Nanobody variants against the major cold shock protein

The target was the major cold shock protein, a small bacterial protein that binds single-stranded nucleic acids. The site lay across a sheet of exposed aromatic side chains, bordered by charged loops and a short helix.

Target sequence: MAVGTVKWFNAEKGYGFIAPEDNSADVFVHFSAIQGNGFKELQENDRVEFETQDGPKGLQAANVTKL

Starting nanobody (VHH, 125 residues): QVQLQESGGGLVQAGGSLRLSCTTSGFTSGFYIMSWFRQAPGEEREFVGEIINVYDYPRYADSVKGRFTISRDNAKNTFYLQMNSLKTEDTAVYYCARQQISPDIPADYEEGDPWGQGTQVTVSS

In silico complex, binder last:
């Protein structure tokens, strides 16, 4: 599990990027990876816990939870 | 350079179906939005729908929801627009577009990527 800050998230299109706390590469986040009930969206500067996965097109976030 | 080639247009009766193809060549790494737009004579270019290259969650304009479906075949570097229940108002030249997604550029940035010649779709009554 990793921790990071949402760099930006486009709620209309349902995706954005997370900036990890360890200053590693920014991680793509899709709304389908967001855990919990209700709206699956994030806001700039939200602090999140997540898993990093190596996808065929780059790093992707999984199991994203707002902290 | 990415090159886009639209195909599959033609003449079809109202209520009919048609499948358009957009084949890409060149650089394919990273996250991209693949989009369809259309333009009828004397009108502005209109958004039809889009999909992110690695996620199966397409978005559609309200005017085509439930009738049009976007899909892709990554092995062939091709994405498709399946058009069902066609109406005369769907008559237009259809264009595909590709837009890079990056951490430093918001997703709705970089409008106006190079357009191809498009493929004509004509729906007769």
């Amino acid at each position: 599990m990793a921790v990071g800050t949402v760099k930006w998230f486009n709620a209309e299109k349902g995706y954005g990027f997370i900036a990890p706390e360890d200053n590693s590469a920014d991680v793509f986040v899709h709304f389908s990876a967001i855990q919990g009930n209700g709206f699956k969206e994030l806001q700039e500067n939200d602090r999140v816990e997540f898993e990093t996965q190596d996808g065929p097109k780059g790093l992707q976030a999984a199991n994203v939870t707002k902290l | 350079q990415v090159q886009l080639q639209e195909s599959g247009g033609g003449l079809v009766q109202a209520g009919g179906s048609l499948r358009l193809s957009c084949t890409t060549s060149g650089f394919t790494s990273g996250f991209y939005i693949m989009s369809w737009f259309r333009q009828a004579p004397g009108e502005e270019r209109e958004f039809v729908g889009e999909i992110i290259n690695v996620y199966d969650y397409p978005r559609y304009a309200d005017s085509v929801k439930g009738r049009f479906t976007i899909s892709r075949d990554n092995a062939k570097n091709t994405f498709y627009l399946q058009m069902n229940s066609l109406k005369t108002e769907d008559t237009a030249v259809y264009y595909c577009a590709r837009q890079q997604i990056s951490p430093d550029i918001p997703a709705d940035y970089e409008e106006g990527d190079p357009w191809g010649q498009g493929t004509q779709v004509t729906v007769s009554s």

All structures were generated by modelling, and the effects on binding were predicted from those interfaces rather than measured. Numbering is sequential along each chain and follows no antibody scheme.

In the starting model, binder Phe31, Ile33, Ile52, Tyr55 and Ile101 covered the patch formed by target Tyr15, Phe17 and Phe28. Around it, binder Glu50, Arg59 and Asp104 formed salt bridges with target Lys13, Glu12 and Lys7, respectively. Each step was built on and compared with the template, meaning the best design so far, initially the starting nanobody.

Step 1 introduced D108Y in CDR3 and left predicted affinity about the same. Neither the aspartate nor the tyrosine made lasting contact with the target, so trading a charge for a ring had little to act on.

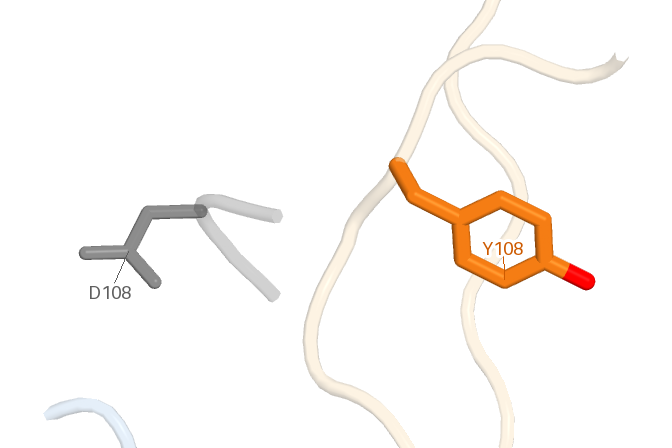
D108Y with the old binder overlaid on the new pose, old side chain gray and new orange; target residues, blue in close-ups, are too distant to appear. Only one of the repeated predictions is pictured each time, with dashes for its possible hydrogen bonds; the text goes by what most predictions agree on, which may be fewer bonds.

Step 2, A107I in CDR3, performed on a par with the template in silico. Alanine rested against target Tyr15, and the larger isoleucine also reached target Lys13. There seemed to be room for more hydrocarbon here, but filling it brought no advantage.

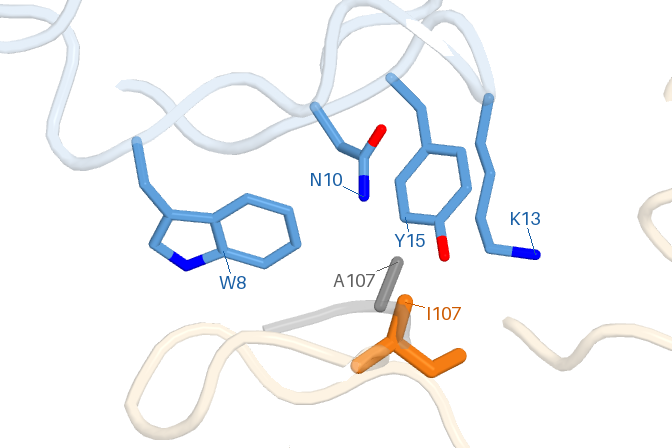
A107I beside target Trp8, Asn10, Lys13 and Tyr15.

In step 3, the CDR3 mutation S102T gave a comparable predicted binder. Serine and threonine both only grazed target Trp8 and Phe17. Binder Ala107 gained a contact with target Asn10, without evident benefit.

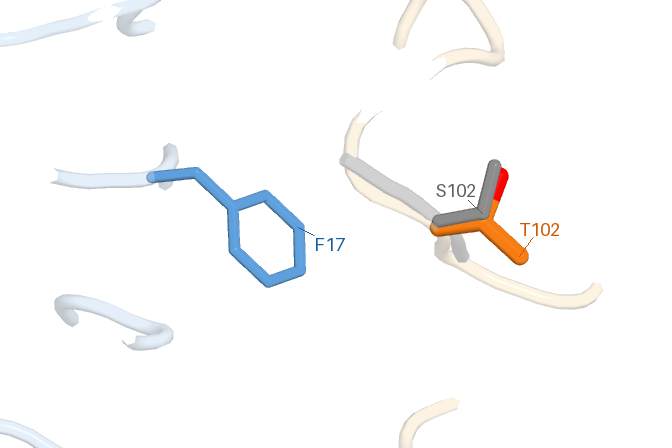
S102T near target Phe17.

Step 4 paired I52V in CDR2 with Y109S in CDR3 and was expected to leave affinity largely unchanged. The shorter valine kept isoleucine's contact with target Tyr15 but no longer reached target Phe28. Binder position 109 had no steady partner in either form, and binder Ala107 again met target Asn10. A slightly smaller hydrophobic residue at binder position 52 appeared acceptable.

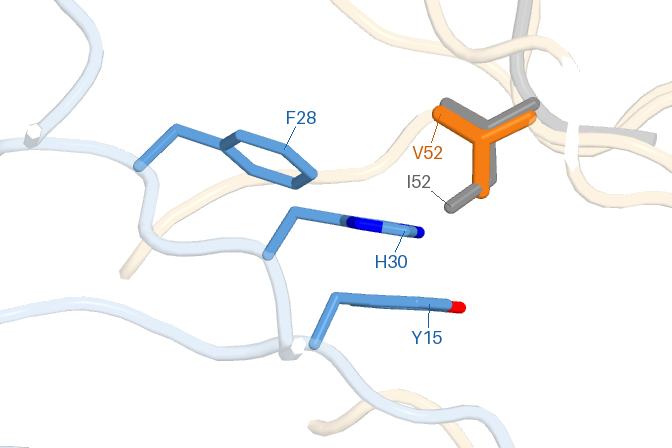
I52V with target Tyr15, Phe28 and His30.

G30Y in CDR1 and I105L in CDR3, combined in step 5, roughly matched the template in silico. Where glycine had skimmed target Lys57, tyrosine lay against both Lys57 and Gly58. Binder Leu105 made a backbone hydrogen bond to target Trp8, which isoleucine had only brushed, and binder Pro103 gained one to target Lys7. Losses may have offset these gains, as binder Phe31 left target Gly58 and binder Ile52 left target Phe28.

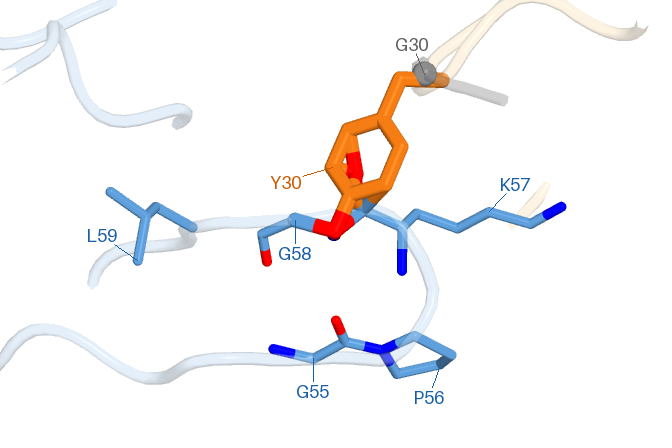
G30Y alongside the target segment from Gly55 to Leu59.

Step 6 combined F31D in CDR1 with D104Y in CDR3 and was expected to reduce affinity sharply. Binder Phe31 had nestled among target Phe28, Lys57, Gly58 and Leu59, while binder Asp104 had paired with target Lys7. The variant could not be placed reliably on the target. Putting a charge in a largely nonpolar niche and removing a salt bridge were both plausible causes.

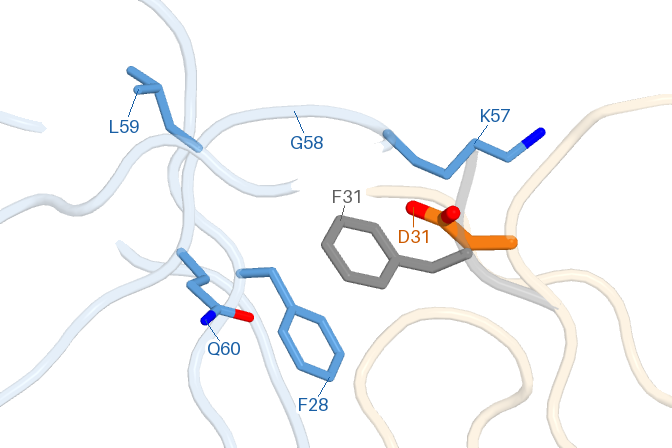
F31D with target Phe28 and Lys57 through Gln60.

With Y57F in CDR2, step 7 produced neither a better nor a poorer predicted binder. Phenylalanine lay against target His30, Phe31 and Ser32 just as tyrosine had, suggesting that the hydroxyl was dispensable. The starting nanobody remained the template.

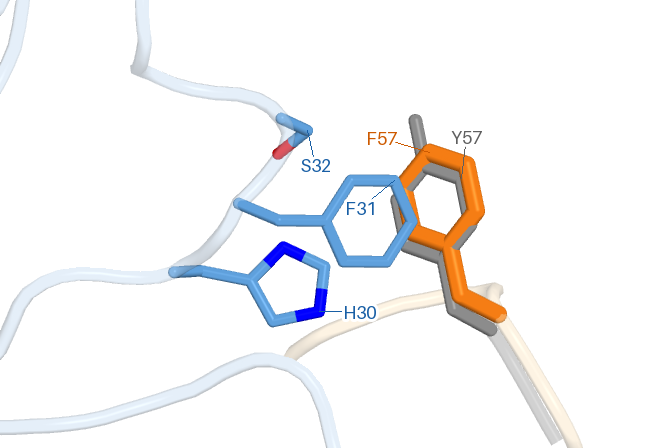
Y57F next to target His30, Phe31 and Ser32.

Step 8 brought together V54T in CDR2 and S102Y in CDR3, and the pair was expected to enhance affinity. Threonine kept valine's contact with target Lys57 while adding a hydroxyl near that charged loop. Tyrosine, like serine, only brushed target Trp8 and Phe17. Binder Ala107 gained contact with target Asn10, but that had also happened in neutral steps, so the contacts did not explain the gain or assign it to either mutation. Both were carried into the new template.

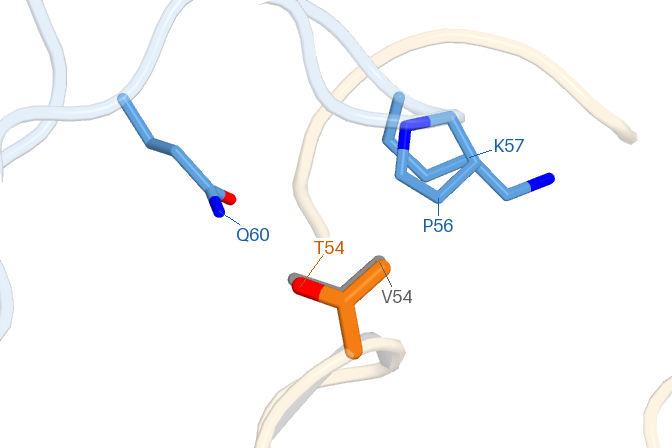
V54T near target Pro56, Lys57 and Gln60.

The step 9 variant, with Y57L in CDR2 and D104G in CDR3, underperformed in silico. Leucine still met target His30 and Phe31 but lost the ring's contact with target Ser32. Glycine gave up the salt bridge to target Lys7 and hardly reached that residue or Trp8. It also removed a like charge near target Asp26, but any relief was apparently outweighed by one or both losses.

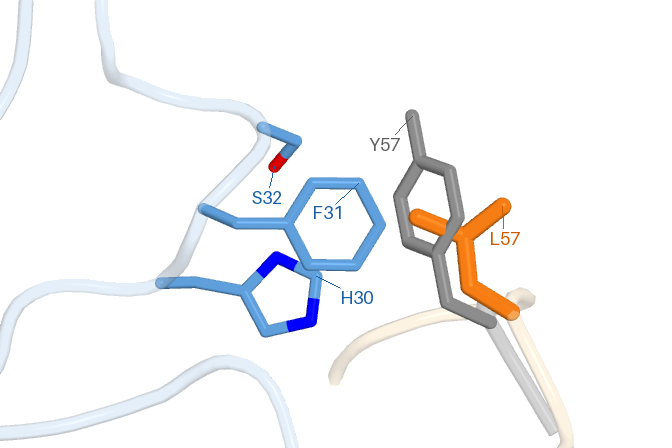
Y57L with target His30, Phe31 and Ser32.

Step 10 made the single CDR3 mutation I101W and yielded a far poorer predicted binder. Isoleucine had sat at the centre of the site, against target Tyr15, Phe17 and Phe28. With tryptophan, no dependable arrangement of the complex emerged. The rigid indole was probably too large for a space that suited a compact, branched side chain.

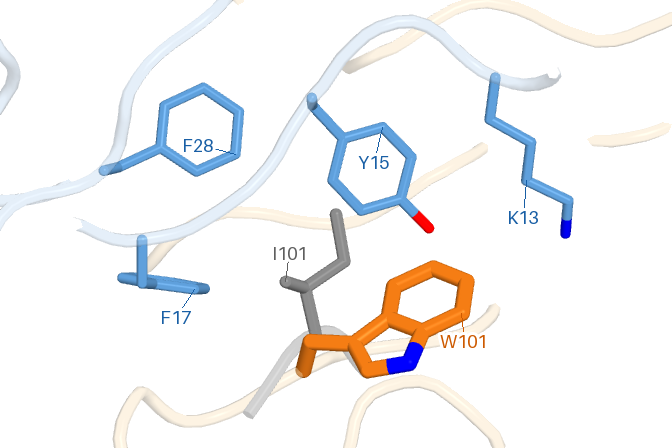
I101W among target Lys13, Tyr15, Phe17 and Phe28.

Step 11 tested Y55F in CDR2 with P103S in CDR3, and predicted affinity held steady. Phenylalanine stayed against target Phe28 and His30 but lacked the hydrogen bond that the template's tyrosine made to target Gln60. Serine preserved proline's backbone hydrogen bond to target Trp8 and its contacts with target Phe17 and Asp26, and added a hydrogen bond to Asp26. The changes may have been minor or may have cancelled, and neither was kept.

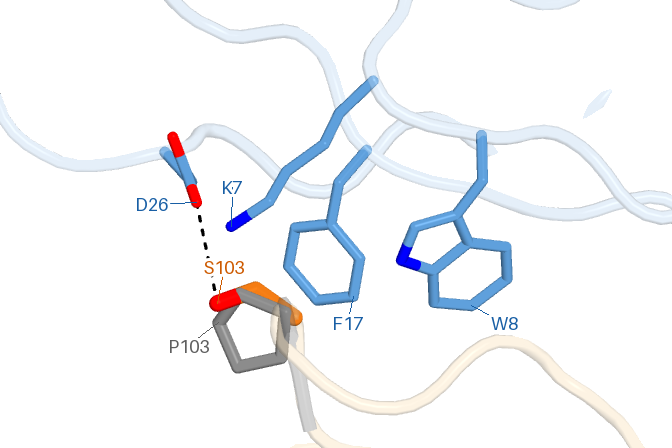
P103S beside target Lys7, Trp8, Phe17 and Asp26.

In step 12, R59P in CDR2 together with I101W in CDR3 underperformed severely in silico. Again the model found no convincing placement. Proline could not replace the arginine's salt bridge to target Glu12 and may have strained the backbone. However, tryptophan over the target's aromatic patch had been very damaging alone, so the proline's own cost was unknown.

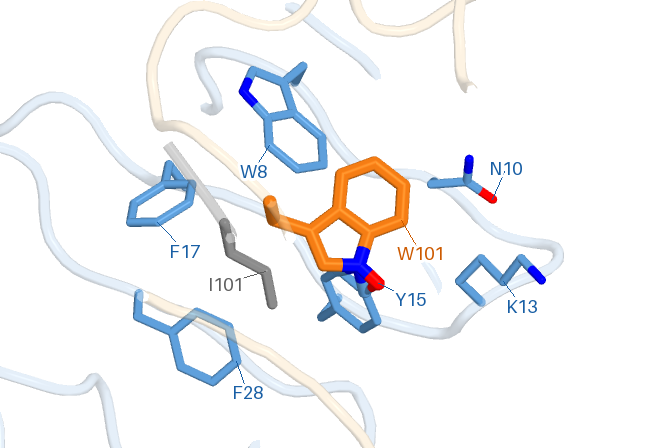
I101W with target Trp8, Asn10, Lys13, Tyr15, Phe17 and Phe28.

Step 13, G112Y in CDR3, outperformed the template in silico by a wide margin. Neither glycine nor tyrosine was in sustained contact with the target, but binder Glu110 gained a salt bridge to target Lys13. The effect was therefore probably indirect: replacing a flexible glycine with a bulky ring may have settled the loop in a shape that presented the glutamate to the lysine. G112Y joined V54T and S102Y in the template.

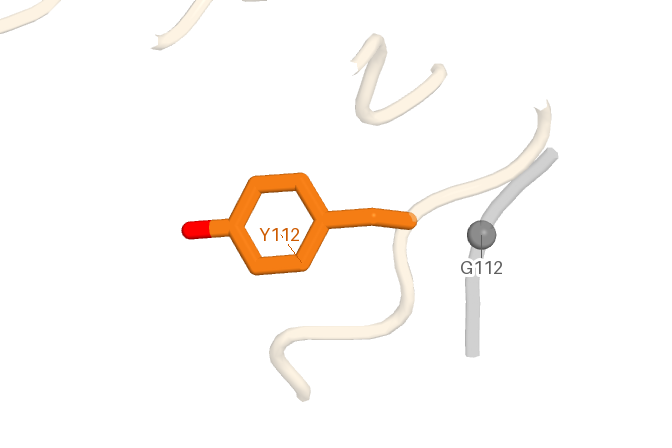
G112Y, with no target residue near enough to be drawn.

I52N in CDR2, tried in step 14, was expected to reduce affinity. Isoleucine had spanned target Tyr15 and Phe28, whereas asparagine made only glancing contact with Phe28. Binder Thr54 also lost target Lys57, although binder Phe31 picked up target Leu59. Since valine had been tolerated earlier, the likely problem was a polar amide facing aromatic rings.

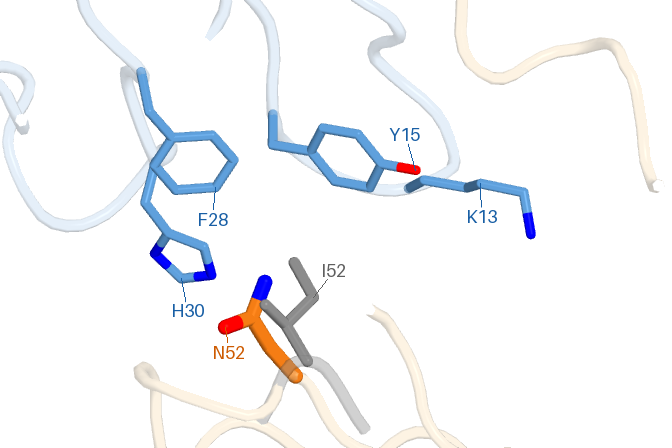
I52N near target Lys13, Tyr15, Phe28 and His30.

Step 15 joined F31Y in CDR1 to A107D in CDR3 and gave a much poorer predicted binder. Tyrosine retained phenylalanine's contacts and added hydrogen bonds to target Gln60 and the backbone of target Gly58. Alanine had rested on target Trp8, Asn10 and Tyr15; aspartate stayed against both rings and formed a hydrogen bond to Tyr15, a backbone hydrogen bond to Asn10 and a salt bridge to target Lys13. Binder Thr54 also reached target Pro56. These gains did not explain the outcome. Possibly, stripping water from the new polar groups cost more than their bonds returned.

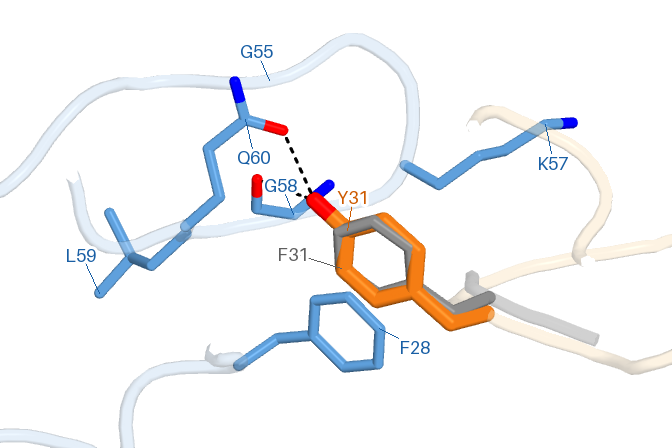
F31Y with target Phe28, Gly55 and Lys57 through Gln60.

For step 16, F31N in CDR1 and Y57R in CDR2 were together expected to reduce affinity greatly. Asparagine kept target Phe28 but lost target Lys57 and Gly58, while arginine kept target His30 but lost target Phe31 and Ser32. The salt bridge from binder Arg59 to target Glu12 also disappeared. Neither polar side chain seemed able to cover the surface that a flat ring had.

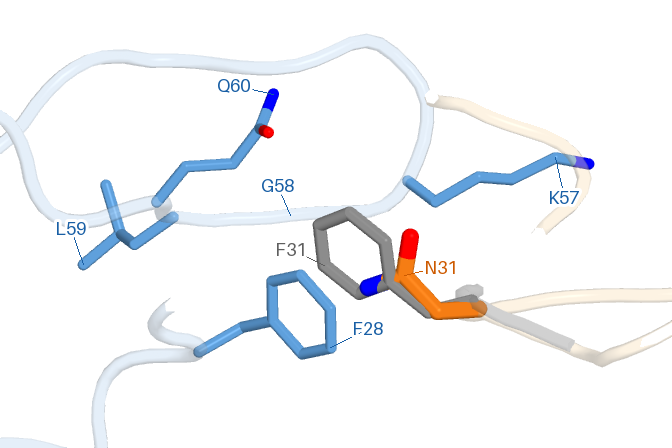
F31N beside target Phe28 and Lys57 through Gln60.

Step 17, G30W in CDR1 plus Y55M in CDR2, resulted in a poorer predicted binder. Tryptophan reached target Phe17, Lys57 and Gly58, where glycine had scarcely met Lys57. Methionine held on to target His30 but lost tyrosine's contact with target Phe28 and its hydrogen bond to target Gln60. Binder Ile101 also drew away from Phe28, so exposing that central ring may have cost more than the tryptophan added.

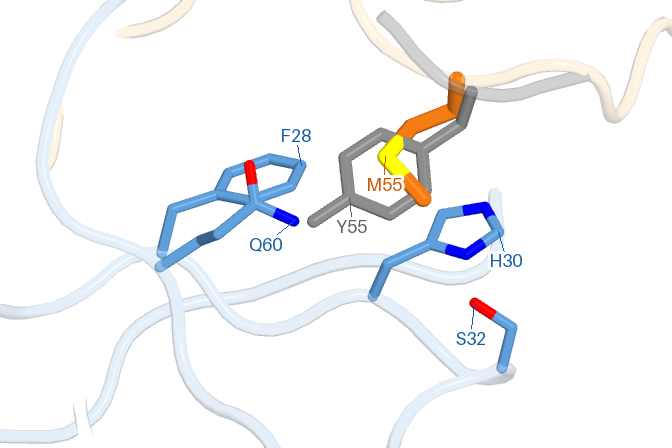
Y55M with target Phe28, His30, Ser32 and Gln60.

In step 18, the variant carrying F31T in CDR1 and P103L in CDR3 heavily underperformed in silico. Phenylalanine had lain against target Phe28, Lys57 and Gly58, and proline against target Phe17 and Asp26, with a backbone hydrogen bond to target Trp8. The new complex was too uncertain for its contacts to be read. Loss of the ring, a reshaped CDR3 or both could have been responsible.

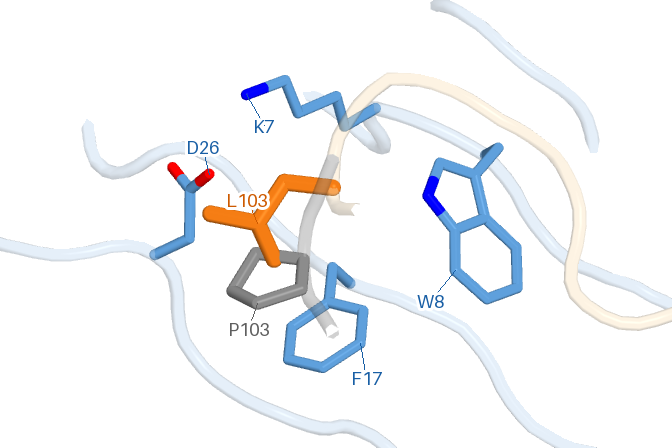
P103L near target Lys7, Trp8, Phe17 and Asp26.

The best design overall was the template from step 13, carrying V54T, S102Y and G112Y. It was a far better predicted binder than the start, and its interface was modelled with moderate confidence.

Final sequence: QVQLQESGGGLVQAGGSLRLSCTTSGFTSGFYIMSWFRQAPGEEREFVGEIINTYDYPRYADSVKGRFTISRDNAKNTFYLQMNSLKTEDTAVYYCARQQIYPDIPADYEEYDPWGQGTQVTVSS

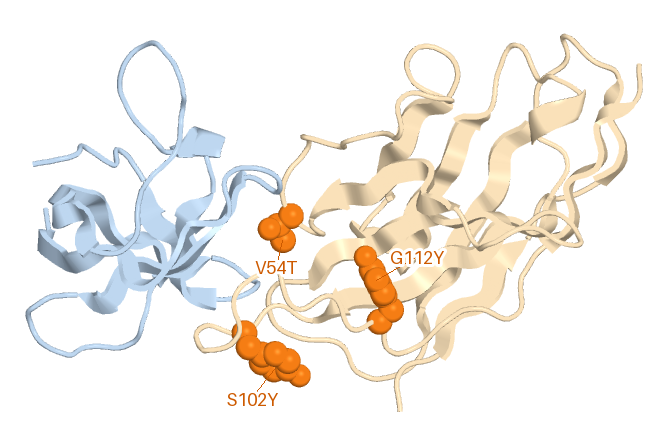
The whole final complex, with the target pale blue, the binder pale orange and the side chains changed from the start as orange spheres.

The predictions favored a close-fitting hydrophobic cover over target Tyr15, Phe17 and Phe28. In the binder, that meant isoleucine at 101 and a branched nonpolar residue at 52, with Ile33 alongside. Aromatic rings suited binder positions 55 and 57, around target His30, and either tyrosine or phenylalanine served. Phenylalanine was favored at binder position 31, between target Phe28 and Lys57: every variant that replaced it fared far worse, although each also carried another mutation.

At the rim, the favored design matched charges, with binder Glu50 and Glu110 facing target Lys13, binder Arg59 facing target Glu12, and binder Asp104 facing target Lys7. Proline or serine at binder position 103 kept the backbone bond to target Trp8, and alanine or isoleucine fitted at binder position 107. Binder Thr54 and Tyr102 were favored as a pair, and Tyr112 on its own, probably as support for CDR3.

The predictions argued against tryptophan at binder position 101 and asparagine at 52. Less directly, through paired mutations, they argued against nonaromatic residues at binder positions 31, 55 and 57, loss of the acid at 104, and extra polar groups at 31 and 107. Added contacts alone were a poor guide to predicted affinity, and the favored design kept the target's aromatic centre under nonpolar side chains and its own charges at the edge.